A binder for this site on NAD(P)H-quinone oxidoreductase subunit I faces a mixed chemical surface: a β-strand bearing aromatic, aliphatic and positively charged side chains, flanked by helices and loops. Covering such a surface displaces water from oily and polar groups alike, and the polar ones then need new partners.

Target sequence: MSKIKGAIVVDEARCKGCNLCVTACPTHTLALTTGEVNHKGYAFCRDVAGACIGCASCAIVCPDGCITVYRKKMD

Starting design, an 81-residue minibinder: SLRRRIRRMIKRNSAIIKRRFGASDRPILARLFRLSSSRYLIILEFVNDNGALLTRIFTVNEPKYVARKIRGFIRWIEENQ

Every outcome here comes from comparing modelled interfaces, so structures and effects alike are computed, not measured. All mutations are in the binder, and each design is built on and compared with the baseline, the best design so far.

Q: What happens with arginine in place of Ala52 and methionine in place of Thr55, both in the binder's third strand?

A: Predicted affinity decreases, and the starting design remains the baseline. Arg52 lies against target Lys72 and Met74 as alanine does, but brings a positive charge close to that lysine. Met55 keeps threonine's packing and backbone hydrogen bond with target Arg71. Repulsion is a plausible cause, though the two mutations are not separated.

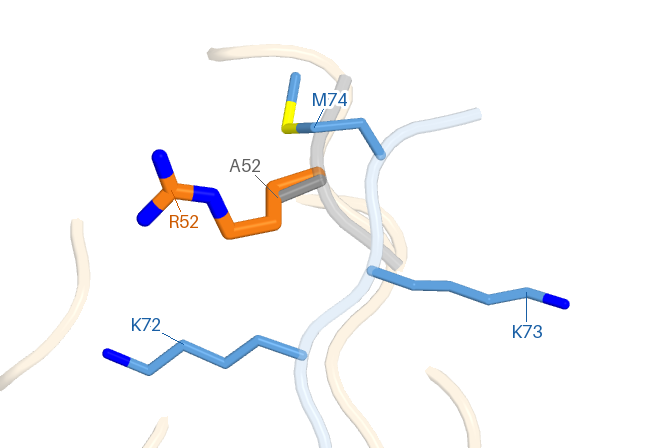
Arginine (orange) in place of Ala52 (gray), with target Lys72, Lys73 and Met74 in blue. Throughout, dashed lines are the polar contacts of just the one model drawn; the description keeps to bonds found in a majority of the models.

Q: How does valine in place of Leu53, in the same strand, fare?

A: It ranks about the same and is not kept. Either residue forms a backbone-to-backbone hydrogen bond with target Lys73, which a shorter side chain leaves intact.

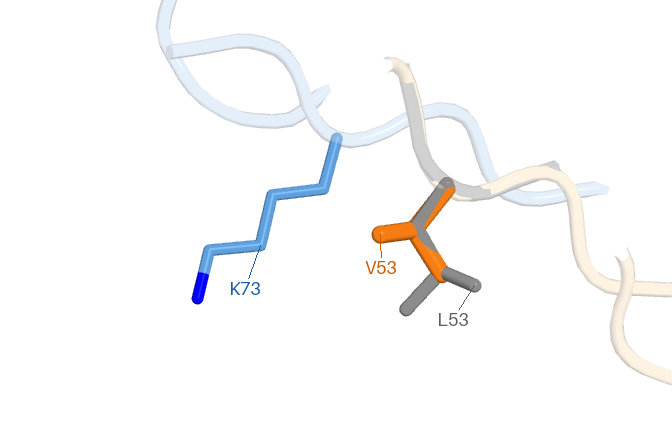
Valine in place of Leu53, with target Lys73.

Q: And proline in place of Leu53?

A: Predicted binding is far weaker, so leucine stays. The hydrogen bond to target Lys73 disappears, proline only grazes the target strand, and binder Ala52 loses contact with target Lys72. Proline lacks an amide hydrogen and restricts the backbone, so it probably disrupts the pairing of the strands.

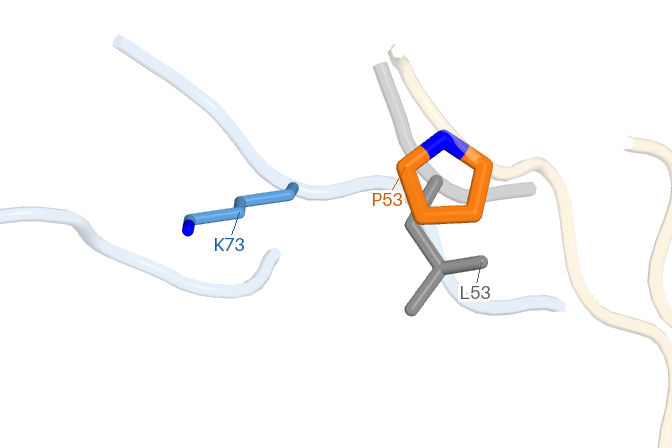
Proline in place of Leu53, with target Lys73.

Q: What follows from glutamate in place of Ile57, further along the strand?

A: The design ranks far worse and is dropped. Isoleucine rests against target Ala56 and Val69. Glutamate keeps the first contact and the backbone bond to Val69, and adds a salt bridge with target Arg71, but loses the packing against Val69. The ion pair probably cannot repay the cost of drawing a carboxylate out of water onto a nonpolar patch.

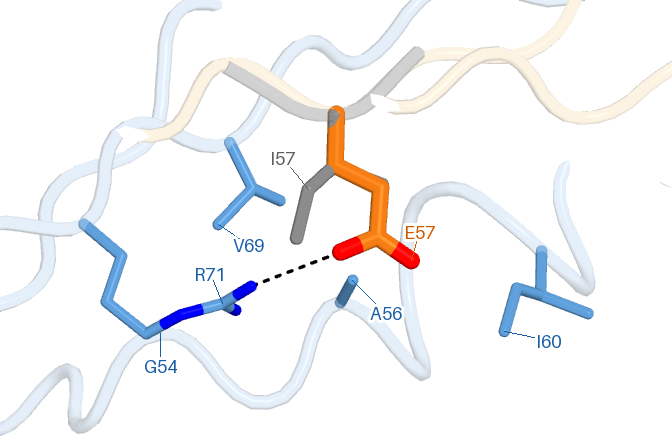
Glutamate in place of Ile57, with target Ala56, Val69 and Arg71.

Q: In the second helix, what comes of tyrosine in place of Lys69 and phenylalanine in place of Trp76?

A: Predicted affinity increases, and this design becomes the baseline. Position 69 trades a hydrogen bond to target Thr68 for one to target Arg14, while Phe76 preserves the aromatic contact with target Tyr70. Elsewhere, binder Arg56 gains a hydrogen bond to target Thr68, and binder Asn80 settles against target Lys72. Neither mutation can be credited alone.

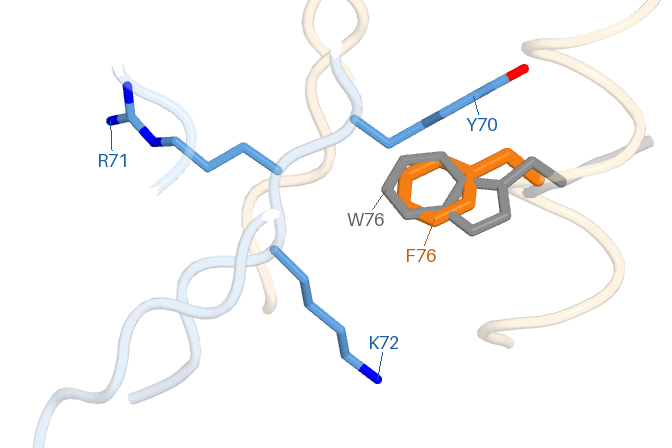
Phenylalanine in place of Trp76, with target Tyr70, Arg71 and Lys72.

Q: What about phenylalanine in place of Leu53 together with arginine in place of Ile57?

A: Predicted binding is essentially unchanged, and neither is kept. Both positions retain their strand pairing. Arg57 still touches target Ala56 and adds hydrogen bonds to target Thr68 and the backbone of target Gly54 and Cys55, but sits near the like charge of target Arg71. These effects may cancel. Unlike glutamate, arginine may be long enough to carry its charge past the nonpolar patch.

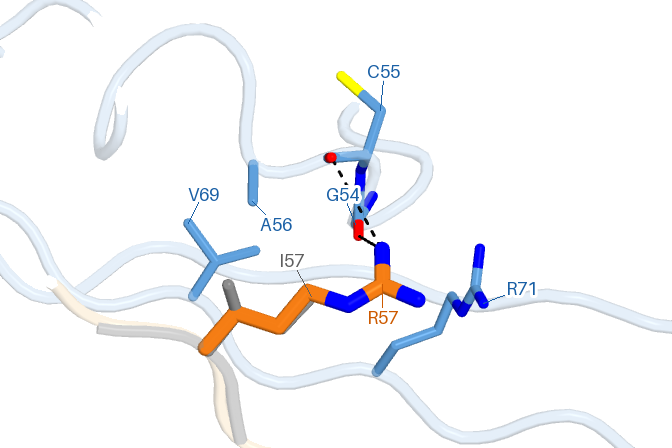
Arginine in place of Ile57, with target Gly54, Cys55, Ala56, Val69 and Arg71.

Q: How does the design respond to alanine in place of Arg56 and phenylalanine in place of Ile57?

A: It outperforms the baseline in silico, and both mutations are carried forward. Binder Ala56 gives up arginine's hydrogen bonds to target Thr68 and Tyr70, keeping only the packing against Tyr70. Phe57 spreads over target Ala56, Val69 and Arg71, where the baseline's isoleucine side chain reaches only the first.

The second helix also engages further: binder Tyr65 meets target Arg14, binder Arg68 forms a salt bridge with target Asp11, and binder Tyr69 bonds to the backbone of target Gly65. The broader ring, the removal of a bulky cation, or both could be responsible.

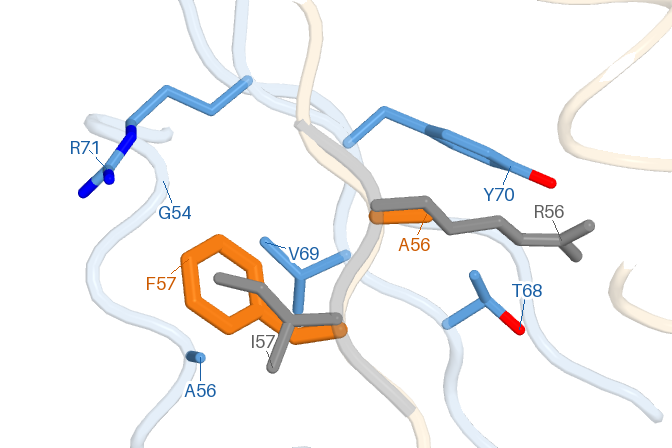
Alanine in place of Arg56 and phenylalanine in place of Ile57, with target Ala56, Thr68, Val69, Tyr70 and Arg71.

Q: What does lysine in place of Tyr69, a return to the original residue, do?

A: The ranking hardly moves, and tyrosine stays. Lysine keeps the hydrogen bond to the backbone of target Gly65 and exchanges target Arg14 for Thr68 as its other partner. One set of polar contacts seems to stand in for the other.

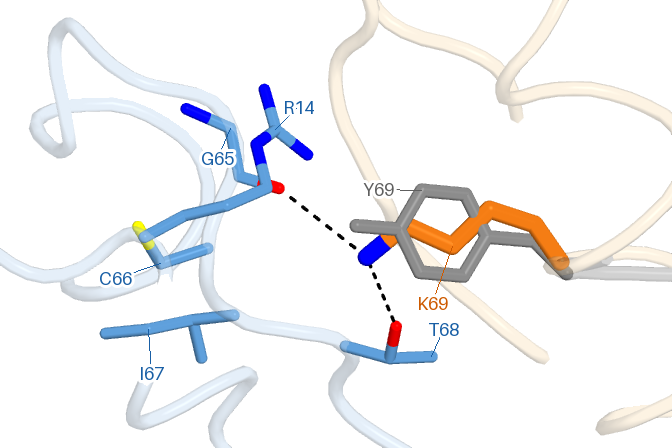
Lysine in place of Tyr69, with target Arg14, Gly65 and Thr68.

Q: What is the effect of valine in place of Ser14, in the first helix?

A: Predicted binding is stronger, making this the new baseline. Neither residue has a lasting contact with the target, although binder Tyr69 gains a hydrogen bond to target Asp11. Valine may adjust the binder's internal packing, but the contacts do not establish a cause.

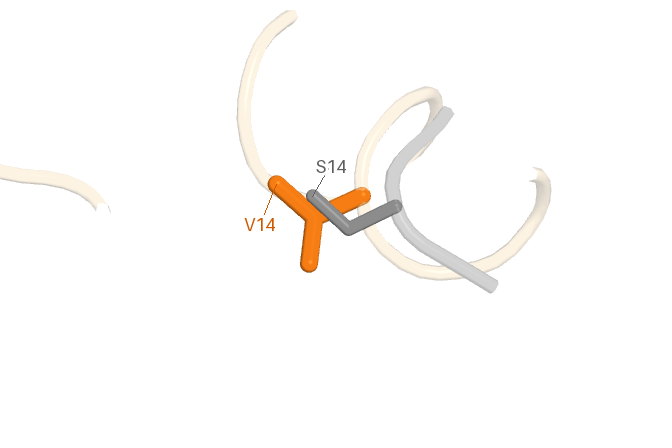
Valine in place of Ser14, with no target residue near enough to be drawn.

Q: How does valine in place of Phe76, in the second helix, compare?

A: It ranks about level, so phenylalanine remains. Valine still touches target Tyr70 but no longer reaches target Arg71, and binder Gly72 loses its backbone hydrogen bond to Tyr70. A smaller nonpolar group apparently suffices here.

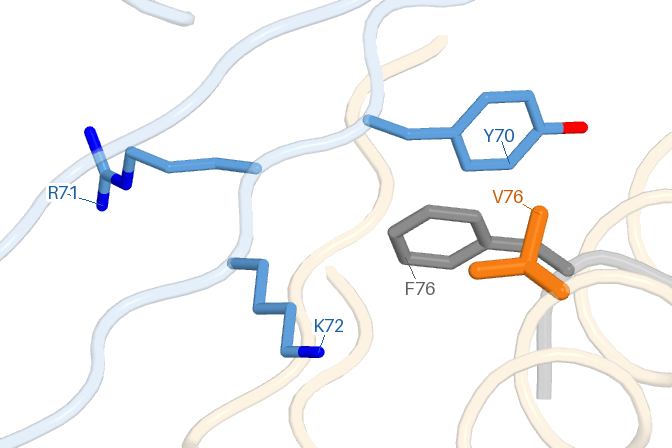
Valine in place of Phe76, with target Tyr70, Arg71 and Lys72.

Q: Back in the third strand, what results from isoleucine in place of Leu53?

A: Predicted affinity holds steady, and the baseline stands. Moving the side chain's branch point leaves the backbone bond to target Lys73 undisturbed.

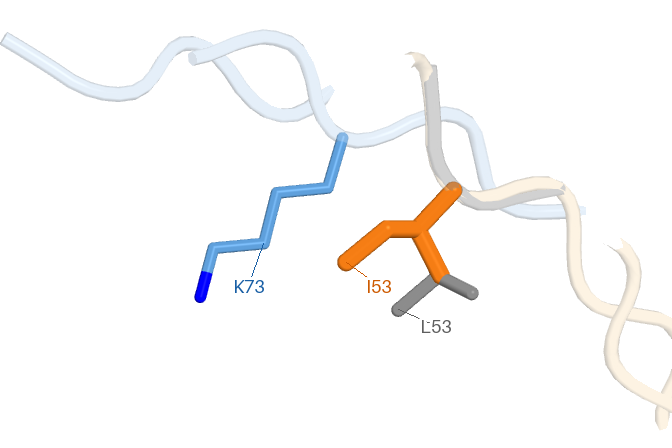
Isoleucine in place of Leu53, with target Lys73.

Q: And tyrosine in place of Leu53?

A: There is again no clear change, and leucine is retained. The same bond to target Lys73 persists, suggesting that this position contributes mainly through its backbone.

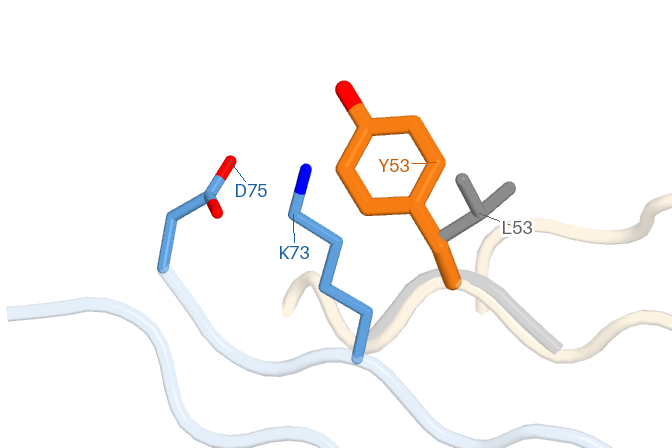
Tyrosine in place of Leu53, with target Lys73 and Asp75.

Q: One residue along, what happens with tryptophan in place of Leu54?

A: The design underperforms in silico and is set aside. Both side chains lie against target Lys72, but contacts shift elsewhere. Binder Phe57 gains target Ala59 and Ile60, and binder Thr59 bonds to the backbone of target Gly65. Meanwhile binder Arg39 loses its hydrogen bonds to the backbone of target Ile60 and Cys62, and binder Leu41 parts from Ile60. The bulky indole may reseat the binder at the expense of its second strand.

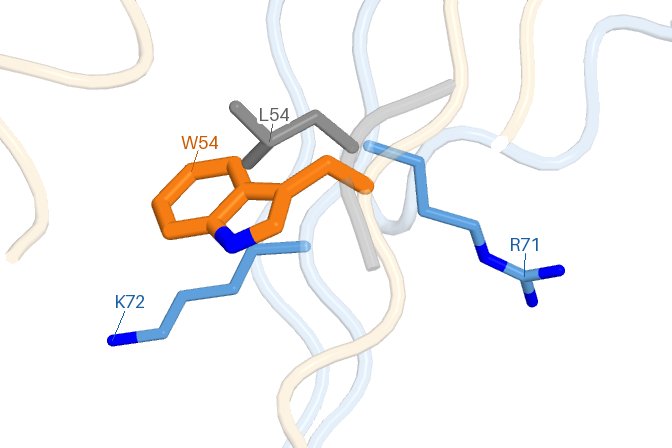
Tryptophan in place of Leu54, with target Arg71 and Lys72.

Q: What comes of isoleucine in place of Leu44, in the second strand, with isoleucine in place of Phe57?

A: Predicted binding is comparable, and neither is adopted. Position 44 has no stable target contact either way. Ile57 keeps its backbone bond and its contact with target Ala56 but loses the ring's packing against target Val69 and Arg71. New packing of binder Thr55 with target Arg71, and of binder Tyr69 with target Asp11, may compensate. The ring appears dispensable in this setting.

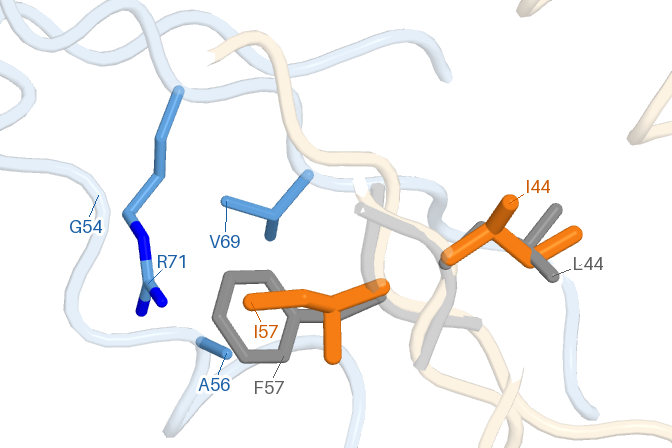
Isoleucine in place of both Leu44 and Phe57, with target Ala56, Val69 and Arg71.

Q: How does valine in place of Thr55 fare?

A: It ranks much the same, and threonine stays. Valine has a similar shape and keeps the backbone bond to target Arg71, so the hydroxyl seems to add little.

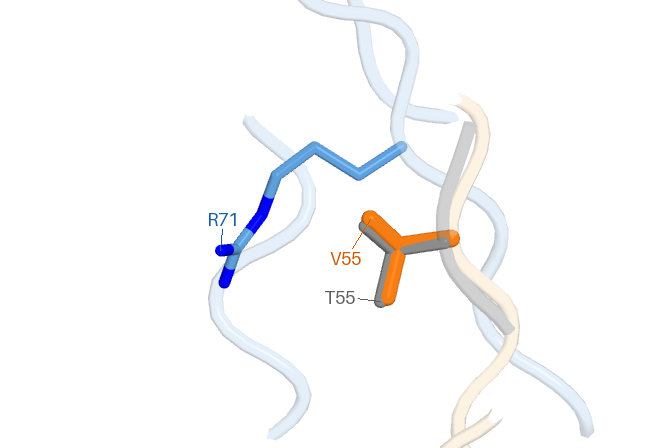
Valine in place of Thr55, with target Arg71.

Q: What about methionine in place of Leu35, in the first strand, with phenylalanine in place of Thr55?

A: Predicted affinity is about equal, leaving the baseline as it is. Met35 rests against target Ile60, which leucine only brushes, and Phe55 adds packing against target Arg71 to its backbone bond. Extra contact does not necessarily improve a design.

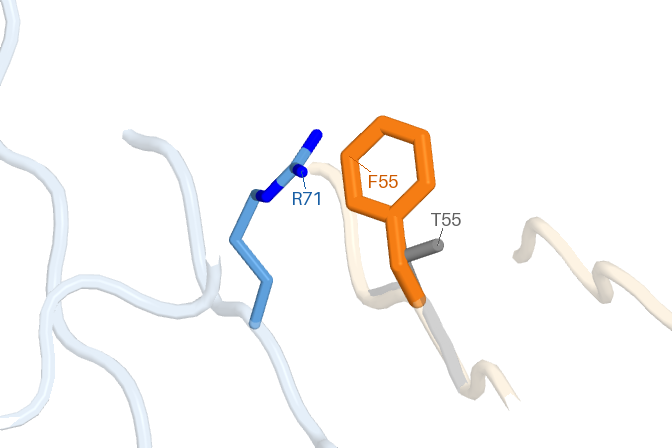
Phenylalanine in place of Thr55, with target Arg71.

Q: What follows from phenylalanine in place of Ala52 and serine in place of Phe58?

A: Predicted binding is weaker, and both are discarded. Phe52 keeps target Lys72 but loses target Met74, while Ser58 gives up the ring's contact with target Thr68. Hydrogen bonds also vanish from binder Tyr69 to target Asp11 and Arg14, and from binder Gly72 to target Tyr70. Lost packing at either end of the strand could be the cause.

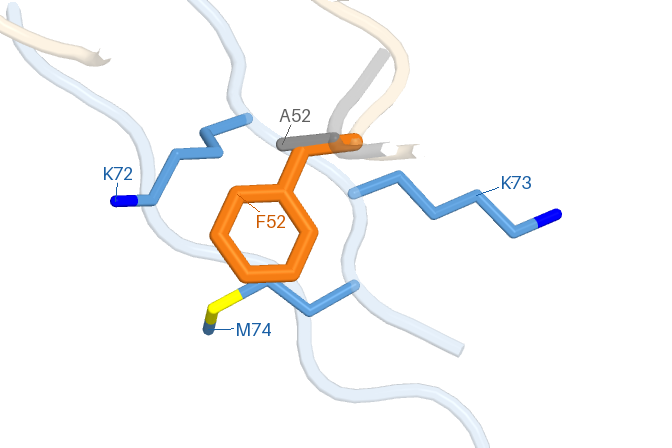
Phenylalanine in place of Ala52, with target Lys72, Lys73 and Met74.

Q: With Val14 now in the binder, what does lysine in place of Tyr69 do?

A: The design ranks on a par with the baseline, which keeps tyrosine. Lysine loses the hydrogen bonds to target Asp11 and Arg14, retains the one to target Gly65 and adds one to target Thr68. Binder Arg39 also meets target Pro63. The gains and losses seem to balance.

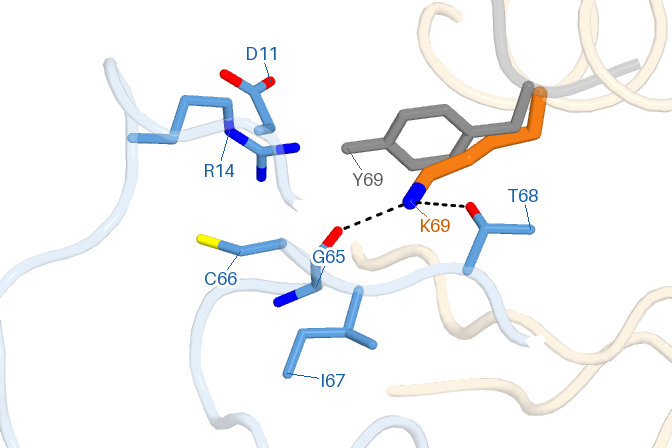
Lysine in place of Tyr69, with target Asp11, Arg14, Gly65 and Thr68.

The best design overall carries valine in place of Ser14, alanine in place of Arg56, phenylalanine in place of Ile57, tyrosine in place of Lys69 and phenylalanine in place of Trp76. It ranks far better than the start, and its interface is predicted with confidence.

Final sequence: SLRRRIRRMIKRNVAIIKRRFGASDRPILARLFRLSSSRYLIILEFVNDNGALLTAFFTVNEPKYVARYIRGFIRFIEENQ

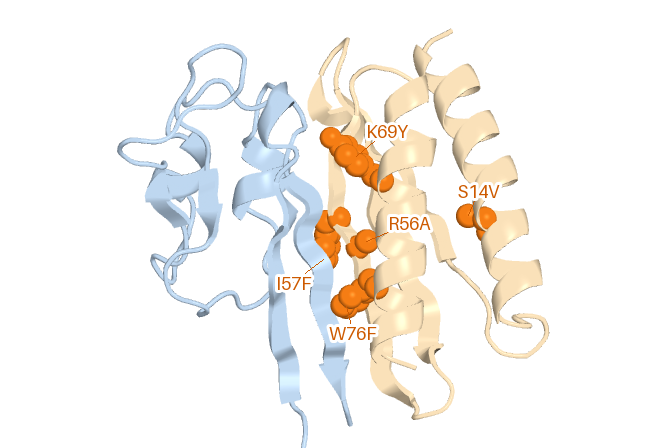
The final complex, with the target pale blue, the binder pale orange and the side chains that differ from the start as orange spheres.

The predictions favor a binder strand whose backbone at positions 53, 55 and 57 pairs with target Lys73, Arg71 and Val69. Side chains at 53 and 55 can vary widely while that pairing survives. Position 57 suits phenylalanine or isoleucine, and the best design surrounds it with alanine at 52 and 56, leucine at 54 and phenylalanine at 58.

Beside the strand, the models favor a nonpolar residue at 76 against target Tyr70, a hydrogen-bonding tyrosine or lysine at 69, and binder Arg39 and Leu41 in contact with target Ile60. Away from the interface, they prefer valine to serine at binder position 14. They argue strongly against proline at 53 and glutamate at 57, and plainly against tryptophan at 54. Arginine or phenylalanine at 52 and serine at 58 also look best avoided, though that evidence comes only from paired mutations.